The target is Peptidase S24-like, from Eubacteriales.

Target sequence: MAKVVKQVKSELIFPIIKEILDTGKSTRITVTGLSMYPFLREHIDSVELSNTSFINIHRGDIVMILRDSNEYVMHRVYRKEIDCFYIVGDAQQWIEGPLRPDQLVAIIIAVWRENKRIECINIWWRLLSSVWLLLLPLRCFIIRTYPKIRKLI

Starting binder: SDEETRRKLREEMEANLAAMDGPSEEDEEFLERMYSDGPESQEVPLESEDPVQQELARRALAADAKAKGQ

The two are predicted to dock like this:
Amino acid sequence: MAKVVKQVKSELIFPIIKEILDTGKSTRITVTGLSMYPFLREHIDSVELSNTSFINIHRGDIVMILRDSNEYVMHRVYRKEIDCFYIVGDAQQWIEGPLRPDQLVAIIIAVWRENKRIECINIWWRLLSSVWLLLLPLRCFIIRTYPKIRKLI
Amino acid sequence: SDEETRRKLREEMEANLAAMDGPSEEDEEFLERMYSDGPESQEVPLESEDPVQQELARRALAADAKAKGQ
Repeated sequence: MAKVVKQVKSELIFPIIKEILDTGKSTRITVTGLSMYPFLREHIDSVELSNTSFINIHRGDIVMILRDSNEYVMHRVYRKEIDCFYIVGDAQQWIEGPLRPDQLVAIIIAVWRENKRIECINIWWRLLSSVWLLLLPLRCFIIRTYPKIRKLI
Repeated sequence: SDEETRRKLREEMEANLAAMDGPSEEDEEFLERMYSDGPESQEVPLESEDPVQQELARRALAADAKAKGQ
């Protein structure tokens, strides 16, 4: 649907997004960057962002956070503790945290691919998300060899 | 057998060479981008029928223009 795009710095757009989310609306942005490969595909997928709170996030959710360095990062919740949480990019092997609840900006509630909407509460999406987190120790091998294995098949 | 082992080794070597001859530079760049997790920019769709997306696009473009055009 939206094929014409313009690049805008994250530090400019996300405060606007947060204001929109604070009114109770959701908004959609195109996936940029590869840290959530293969679940989120750059320039192919878009994600619906929604307001959320620390109490409502769980392992496996994809969230947007703001680092103390003023970087906005969209990664998967690896673990949540009483007063902090940890995240990991789907393409990565290192766990980031502890993150404070006030660093939480948004939660992804749906993914759009080829005009098809996949809700993140969908049982298949949640199953695949959980499996991918369990495969964390093998990600380096899986991601580095997948393109080569695909060429052989 | 020794013949089968040599054939498998040759096939593996040929696959590795093909990977090296193909987009090997793209593979390294792709991996580095996977390990980079803070994209500095986001795509803003300029055409949408959704009023919320239209508001986001309008405000994002205005903020971008102000930051660049001062």

All structures here are computed, and every binding outcome is a prediction drawn from them rather than a measurement.

## Position 41

What would you expect from changing the binder's serine 41 to threonine? Expect roughly unchanged binding. In the binder's strand, Ser41 only grazes the target, whereas Thr41 hydrogen-bonds to target Gln7 and meets Val8. These additions bring no clear advantage, so the starting design remains the incumbent.

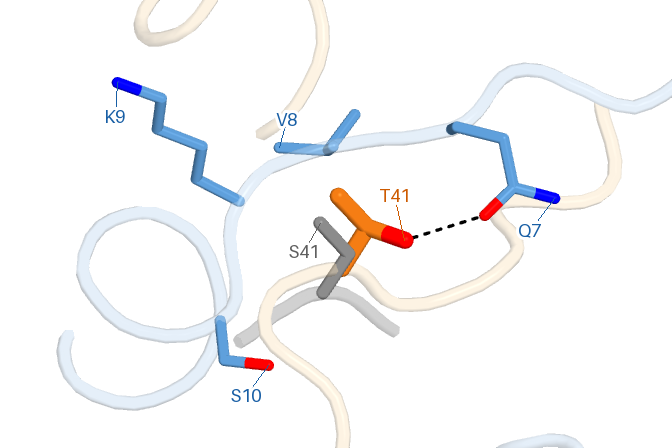
Serine 41 to threonine near target Gln7 and Val8, with the old side chain gray, the new one orange and target residues blue. Only one of the repeated predictions is pictured each time, with dashes for its possible hydrogen bonds; only those that persist from model to model count as bonds in the text.

## Position 43

Which binds more strongly, the incumbent or a variant taking glutamate 43 to tyrosine? They look equivalent in the prediction. Glu43, also in the strand, hydrogen-bonds to target Gln7 and His43. Tyrosine loses those bonds but lies against both residues and Thr32, perhaps compensating with its broad ring.

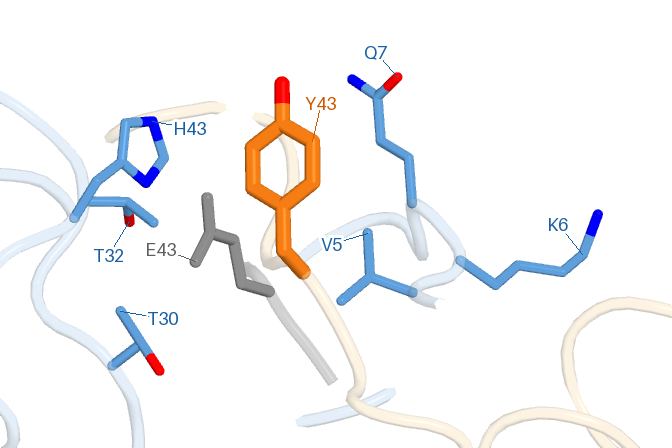
Glutamate 43 to tyrosine beside target Gln7, Thr32 and His43.

## Position 34

What consequence does methionine 34 to asparagine have? Predicted binding hardly changes. From the binder's second helix, Met34 reaches target Tyr37, Ala91 and Ile143, while the shorter, polar asparagine only brushes target Leu34. New contacts elsewhere, including binder Phe30 with target Arg144, may offset the loss.

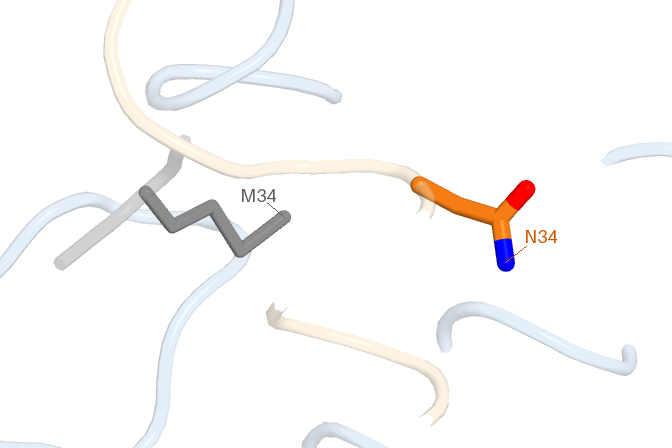
Methionine 34 to asparagine, with the old binder laid onto the new pose and no target residue close enough to draw.

## Position 40

What should follow from glutamate 40 to isoleucine? Expect about the same binding. Both residues hydrogen-bond to target Ser10 through the backbone of this binder loop, which probably explains why a charged side chain can give way to a hydrophobic one.

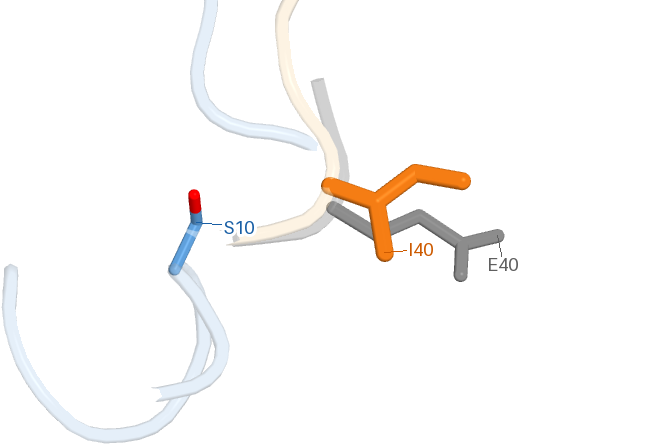
Glutamate 40 to isoleucine beside target Ser10.

## Position 59

How does arginine 59 to tyrosine rank against the incumbent? The incumbent is predicted to bind more strongly. Arg59, in the third helix, rests against target Ile16 and forms a salt bridge with Glu19. Tyrosine cannot supply that positive charge, a plausible cause, though the variant's placement is too uncertain to assign new contacts.

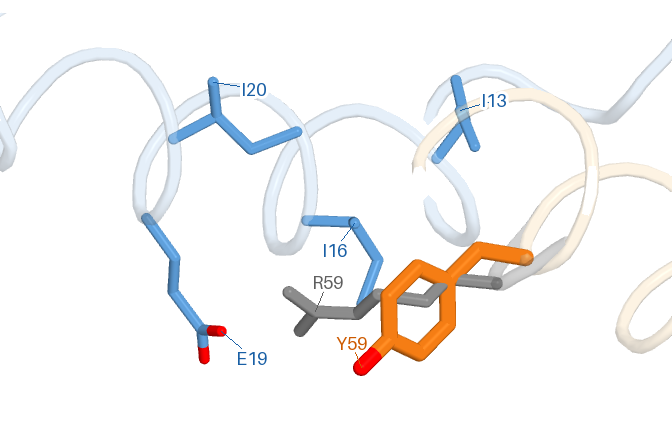
Arginine 59 to tyrosine near target Ile16 and Glu19.

## Position 44

What does valine 44 to alanine do to binding? Predicted binding weakens. Val44 pairs its backbone with target Lys6 and sets its side chain against Val8. The variant cannot be placed reliably, but alanine offers less hydrophobic surface and favors strands less, and either could loosen this pairing.

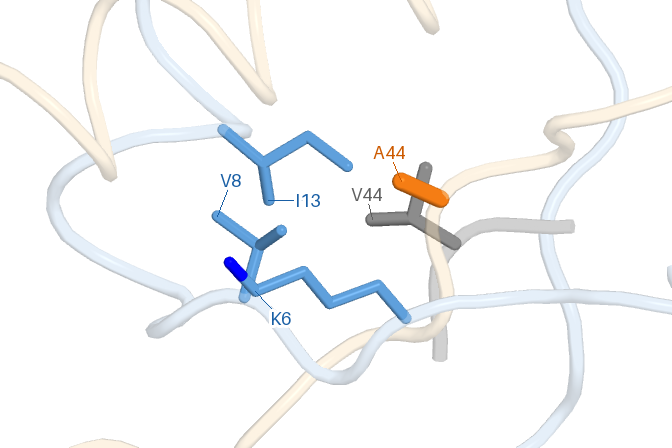
Valine 44 to alanine near target Lys6, Val8 and Ile13.

## Position 40 again

What would you expect from glutamate 40 to tyrosine? Expect little change in binding. Tyr40 keeps the backbone-to-backbone bond with target Ser10, although a further hydrogen bond to that residue disappears. As with isoleucine, the main chain seems to matter more than the side chain.

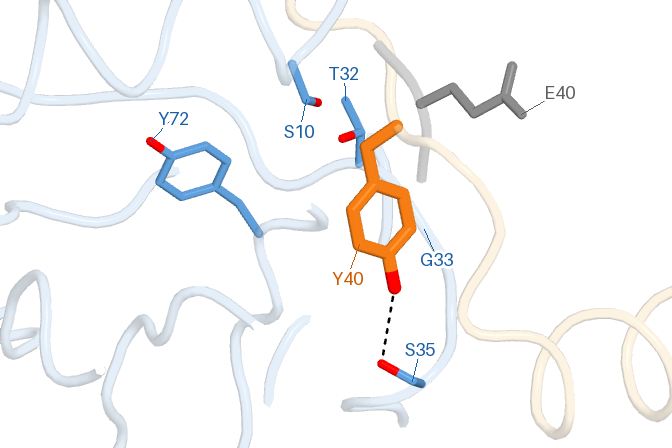
Glutamate 40 to tyrosine near target Ser10, Thr32 and Tyr72.

## Position 39

Which is stronger, the incumbent or a variant taking proline 39 to isoleucine? The variant is predicted to bind more strongly. In the loop before the strand, Pro39 touches target Thr32 and bonds through its backbone to Ser10. Ile39 keeps that bond, nestles against target Phe14 and Tyr72, and adds a backbone hydrogen bond with Tyr72.

Isoleucine has the backbone NH that proline lacks, and its hydrophobic branch suits aromatic neighbors, so both features may help. This variant becomes the incumbent.

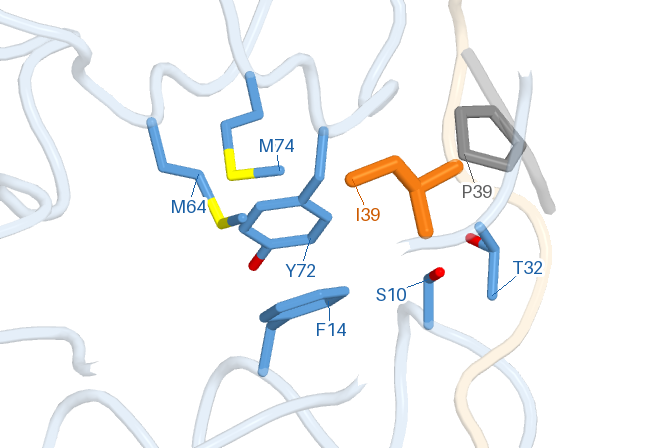
Proline 39 to isoleucine among target Ser10, Phe14, Thr32 and Tyr72.

## Position 41 again

With Ile39 in place, what consequence does serine 41 to threonine have? Modelled binding is essentially unchanged. Ser41 now hydrogen-bonds to target Gln7 already. Threonine keeps that bond and touches Val8, but loses serine's backbone bond to Ser10, an apparently even trade.

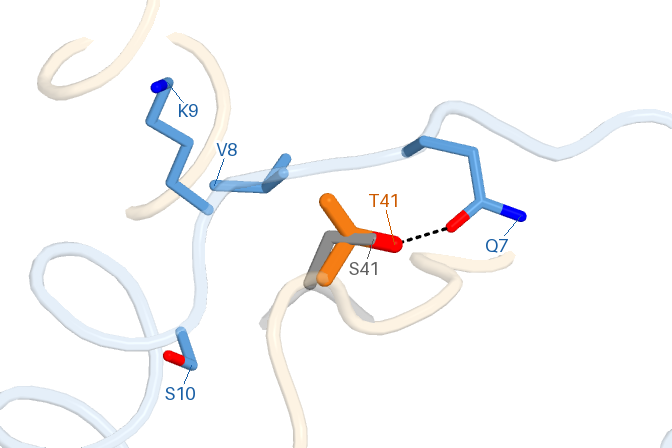
Serine 41 to threonine beside target Gln7, Val8 and Ser10.

## Position 60

What would you expect from alanine 60 to methionine? Expect weaker binding. Both residues face target Val8 and Ile13 from the third helix. With methionine, however, binder Val44 loses contact with target Val8, and binder Leu46 loses its backbone bond to target Val4. The larger side chain probably crowds a snug site and disturbs the neighboring strand.

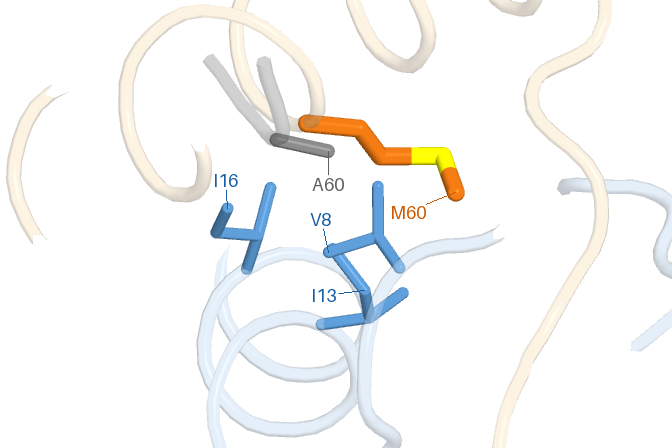
Alanine 60 to methionine beside target Val8, Ile13 and Ile16.

## Position 53

How does glutamine 53 to valine rank against the incumbent? The two are predicted to be about level. From the third helix, Gln53 hydrogen-bonds to target Thr27 and the backbone of Arg28. Valine cannot make those side-chain bonds and scarcely reaches either residue, suggesting that they add little net strength.

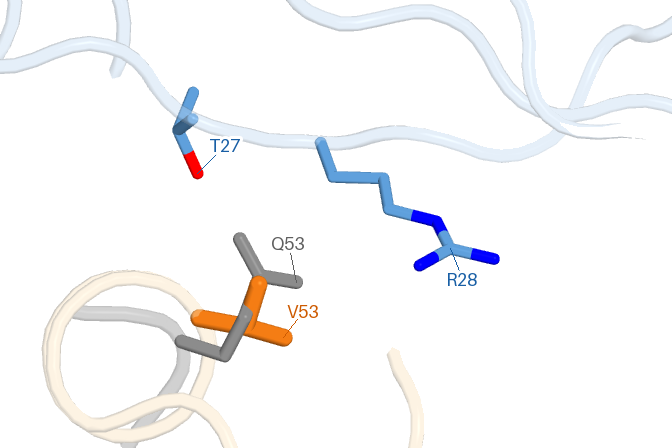
Glutamine 53 to valine beside target Thr27 and Arg28.

## Position 41 revisited

What does serine 41 to glycine do to binding? The prediction stays about the same. Glycine gives up the hydrogen bond to target Gln7 but retains the backbone bond to Ser10. Together with the threonine variants, this suggests that the Gln7 bond is dispensable.

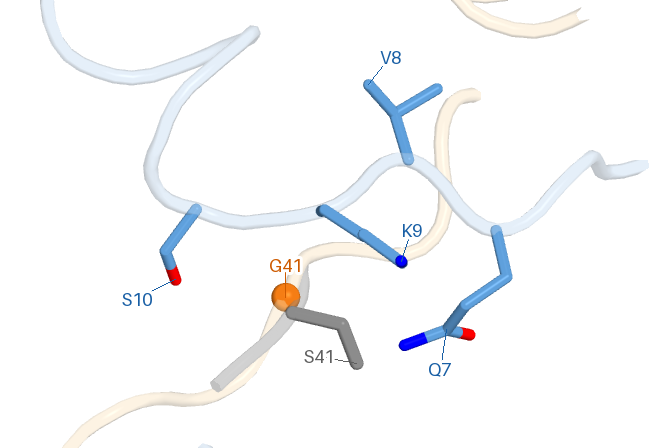
Serine 41 to glycine near target Gln7 and Ser10.

## Position 47

What should follow from glutamate 47 to isoleucine? Expect much weaker binding. Glu47, in the loop after the strand, touches only target Val4, and the variant has no dependable modelled position. That contact does not explain the drop, since the Val53 variant loses it without penalty. Isoleucine might instead alter the loop's shape or its exposure to water.

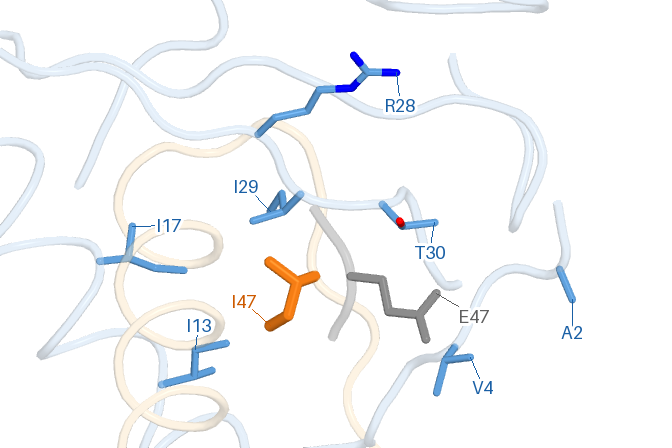
Glutamate 47 to isoleucine, with the variant laid onto the earlier design's pose near target Val4, Ile13 and Arg28.

## Position 20

Which binds more strongly, the incumbent or a variant taking methionine 20 to valine? Neither leads in the prediction. Met20, in the loop after the first helix, lies against target Arg144 and Lys148. The shorter valine just skims Lys148, so methionine's reach seems to contribute little.

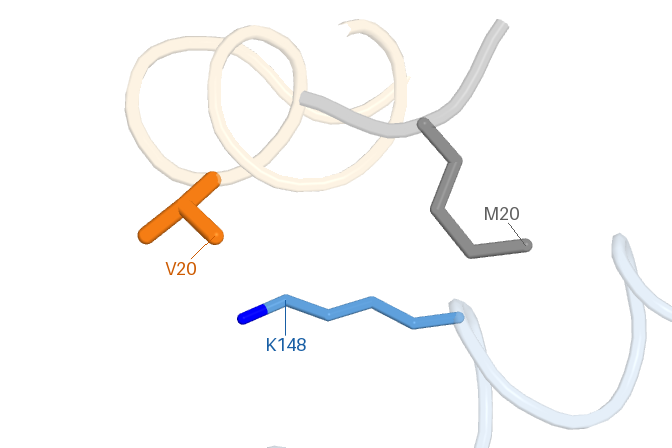
Methionine 20 to valine near target Lys148, with the old binder laid onto the new pose.

## Position 53 again

What consequence does glutamine 53 to asparagine have? Predicted binding holds steady. The shorter amide preserves the hydrogen bonds to target Thr27 and Arg28 while losing close packing against Arg28. Since valine does as well without those bonds, the position appears tolerant.

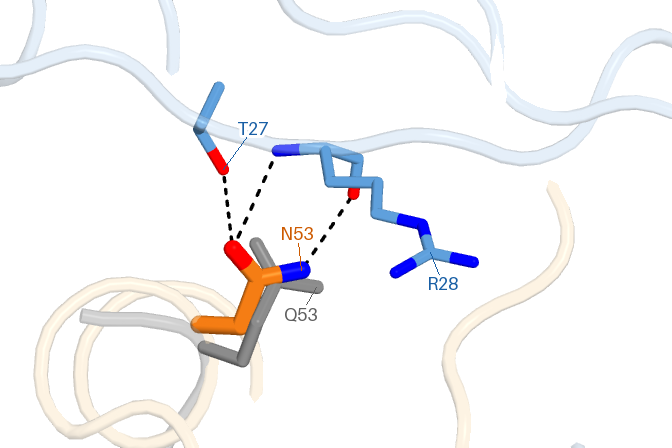
Glutamine 53 to asparagine beside target Thr27 and Arg28.

## Position 22

What would you expect from glycine 22 to asparagine? Expect much stronger binding. Neither residue makes steady contact with the target from this loop between the first two helices, so any explanation is indirect.

Elsewhere, binder Asp2 gains contact with target Arg67 and hydrogen bonds to the backbones of Asp68 and Ser69. Binder Arg6 also moves clear of target Arg67, though other variants shed that like-charge pairing without benefit. Asparagine may restrain the flexible loop and help seat the first helix. This variant becomes the incumbent.

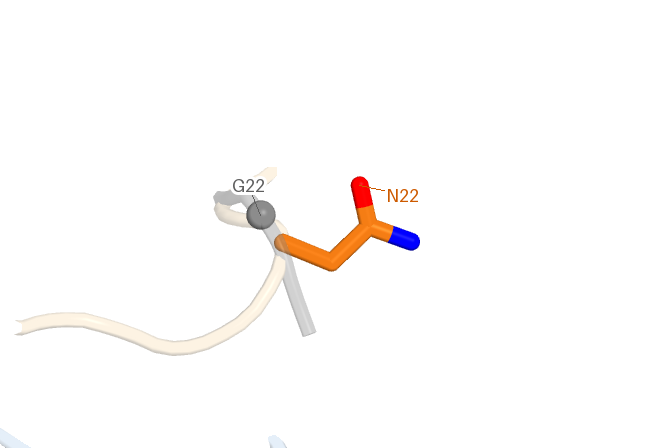
Glycine 22 to asparagine, with no target residue close enough to draw.

## The resulting design

The best design carries just proline 39 to isoleucine and glycine 22 to asparagine. It has a confidently modelled interface and is predicted to bind far more strongly than the start.

Final binder: SDEETRRKLREEMEANLAAMDNPSEEDEEFLERMYSDGIESQEVPLESEDPVQQELARRALAADAKAKGQ

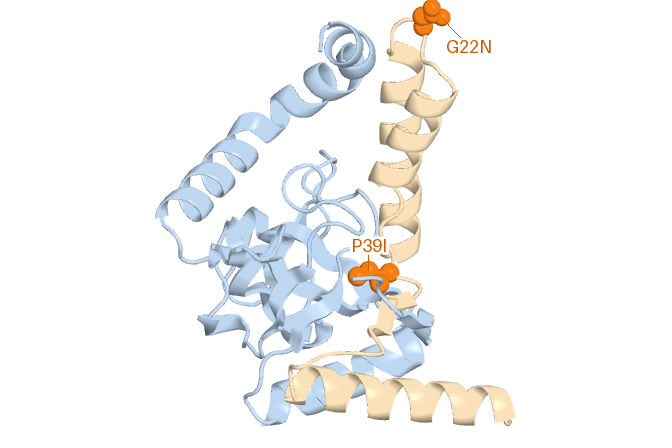
The whole final complex, with the target pale blue, the binder pale orange and the side chains that differ from the start as orange spheres.

## What this target wants

The predictions favor a binder whose residues 40 to 46 pair through their backbone along the target's Val4 to Ser10 stretch. They favor branched hydrophobic side chains at binder position 39, against target Phe14 and Tyr72, and at 44, against target Val8. In the third helix, they favor a small residue at 60 and a positive one at 59, opposite target Glu19. Asparagine at 22 and glutamate at 47 are also preferred, possibly for their effects on the binder's loops.

The edits to avoid, on these predictions, are added bulk at 60, a trimmed side chain at 44, loss of charge at 59 and especially isoleucine at 47. Binder positions 20, 34, 40, 41, 43 and 53 tolerate the substitutions tried, so an extra contact there need not mean stronger predicted binding.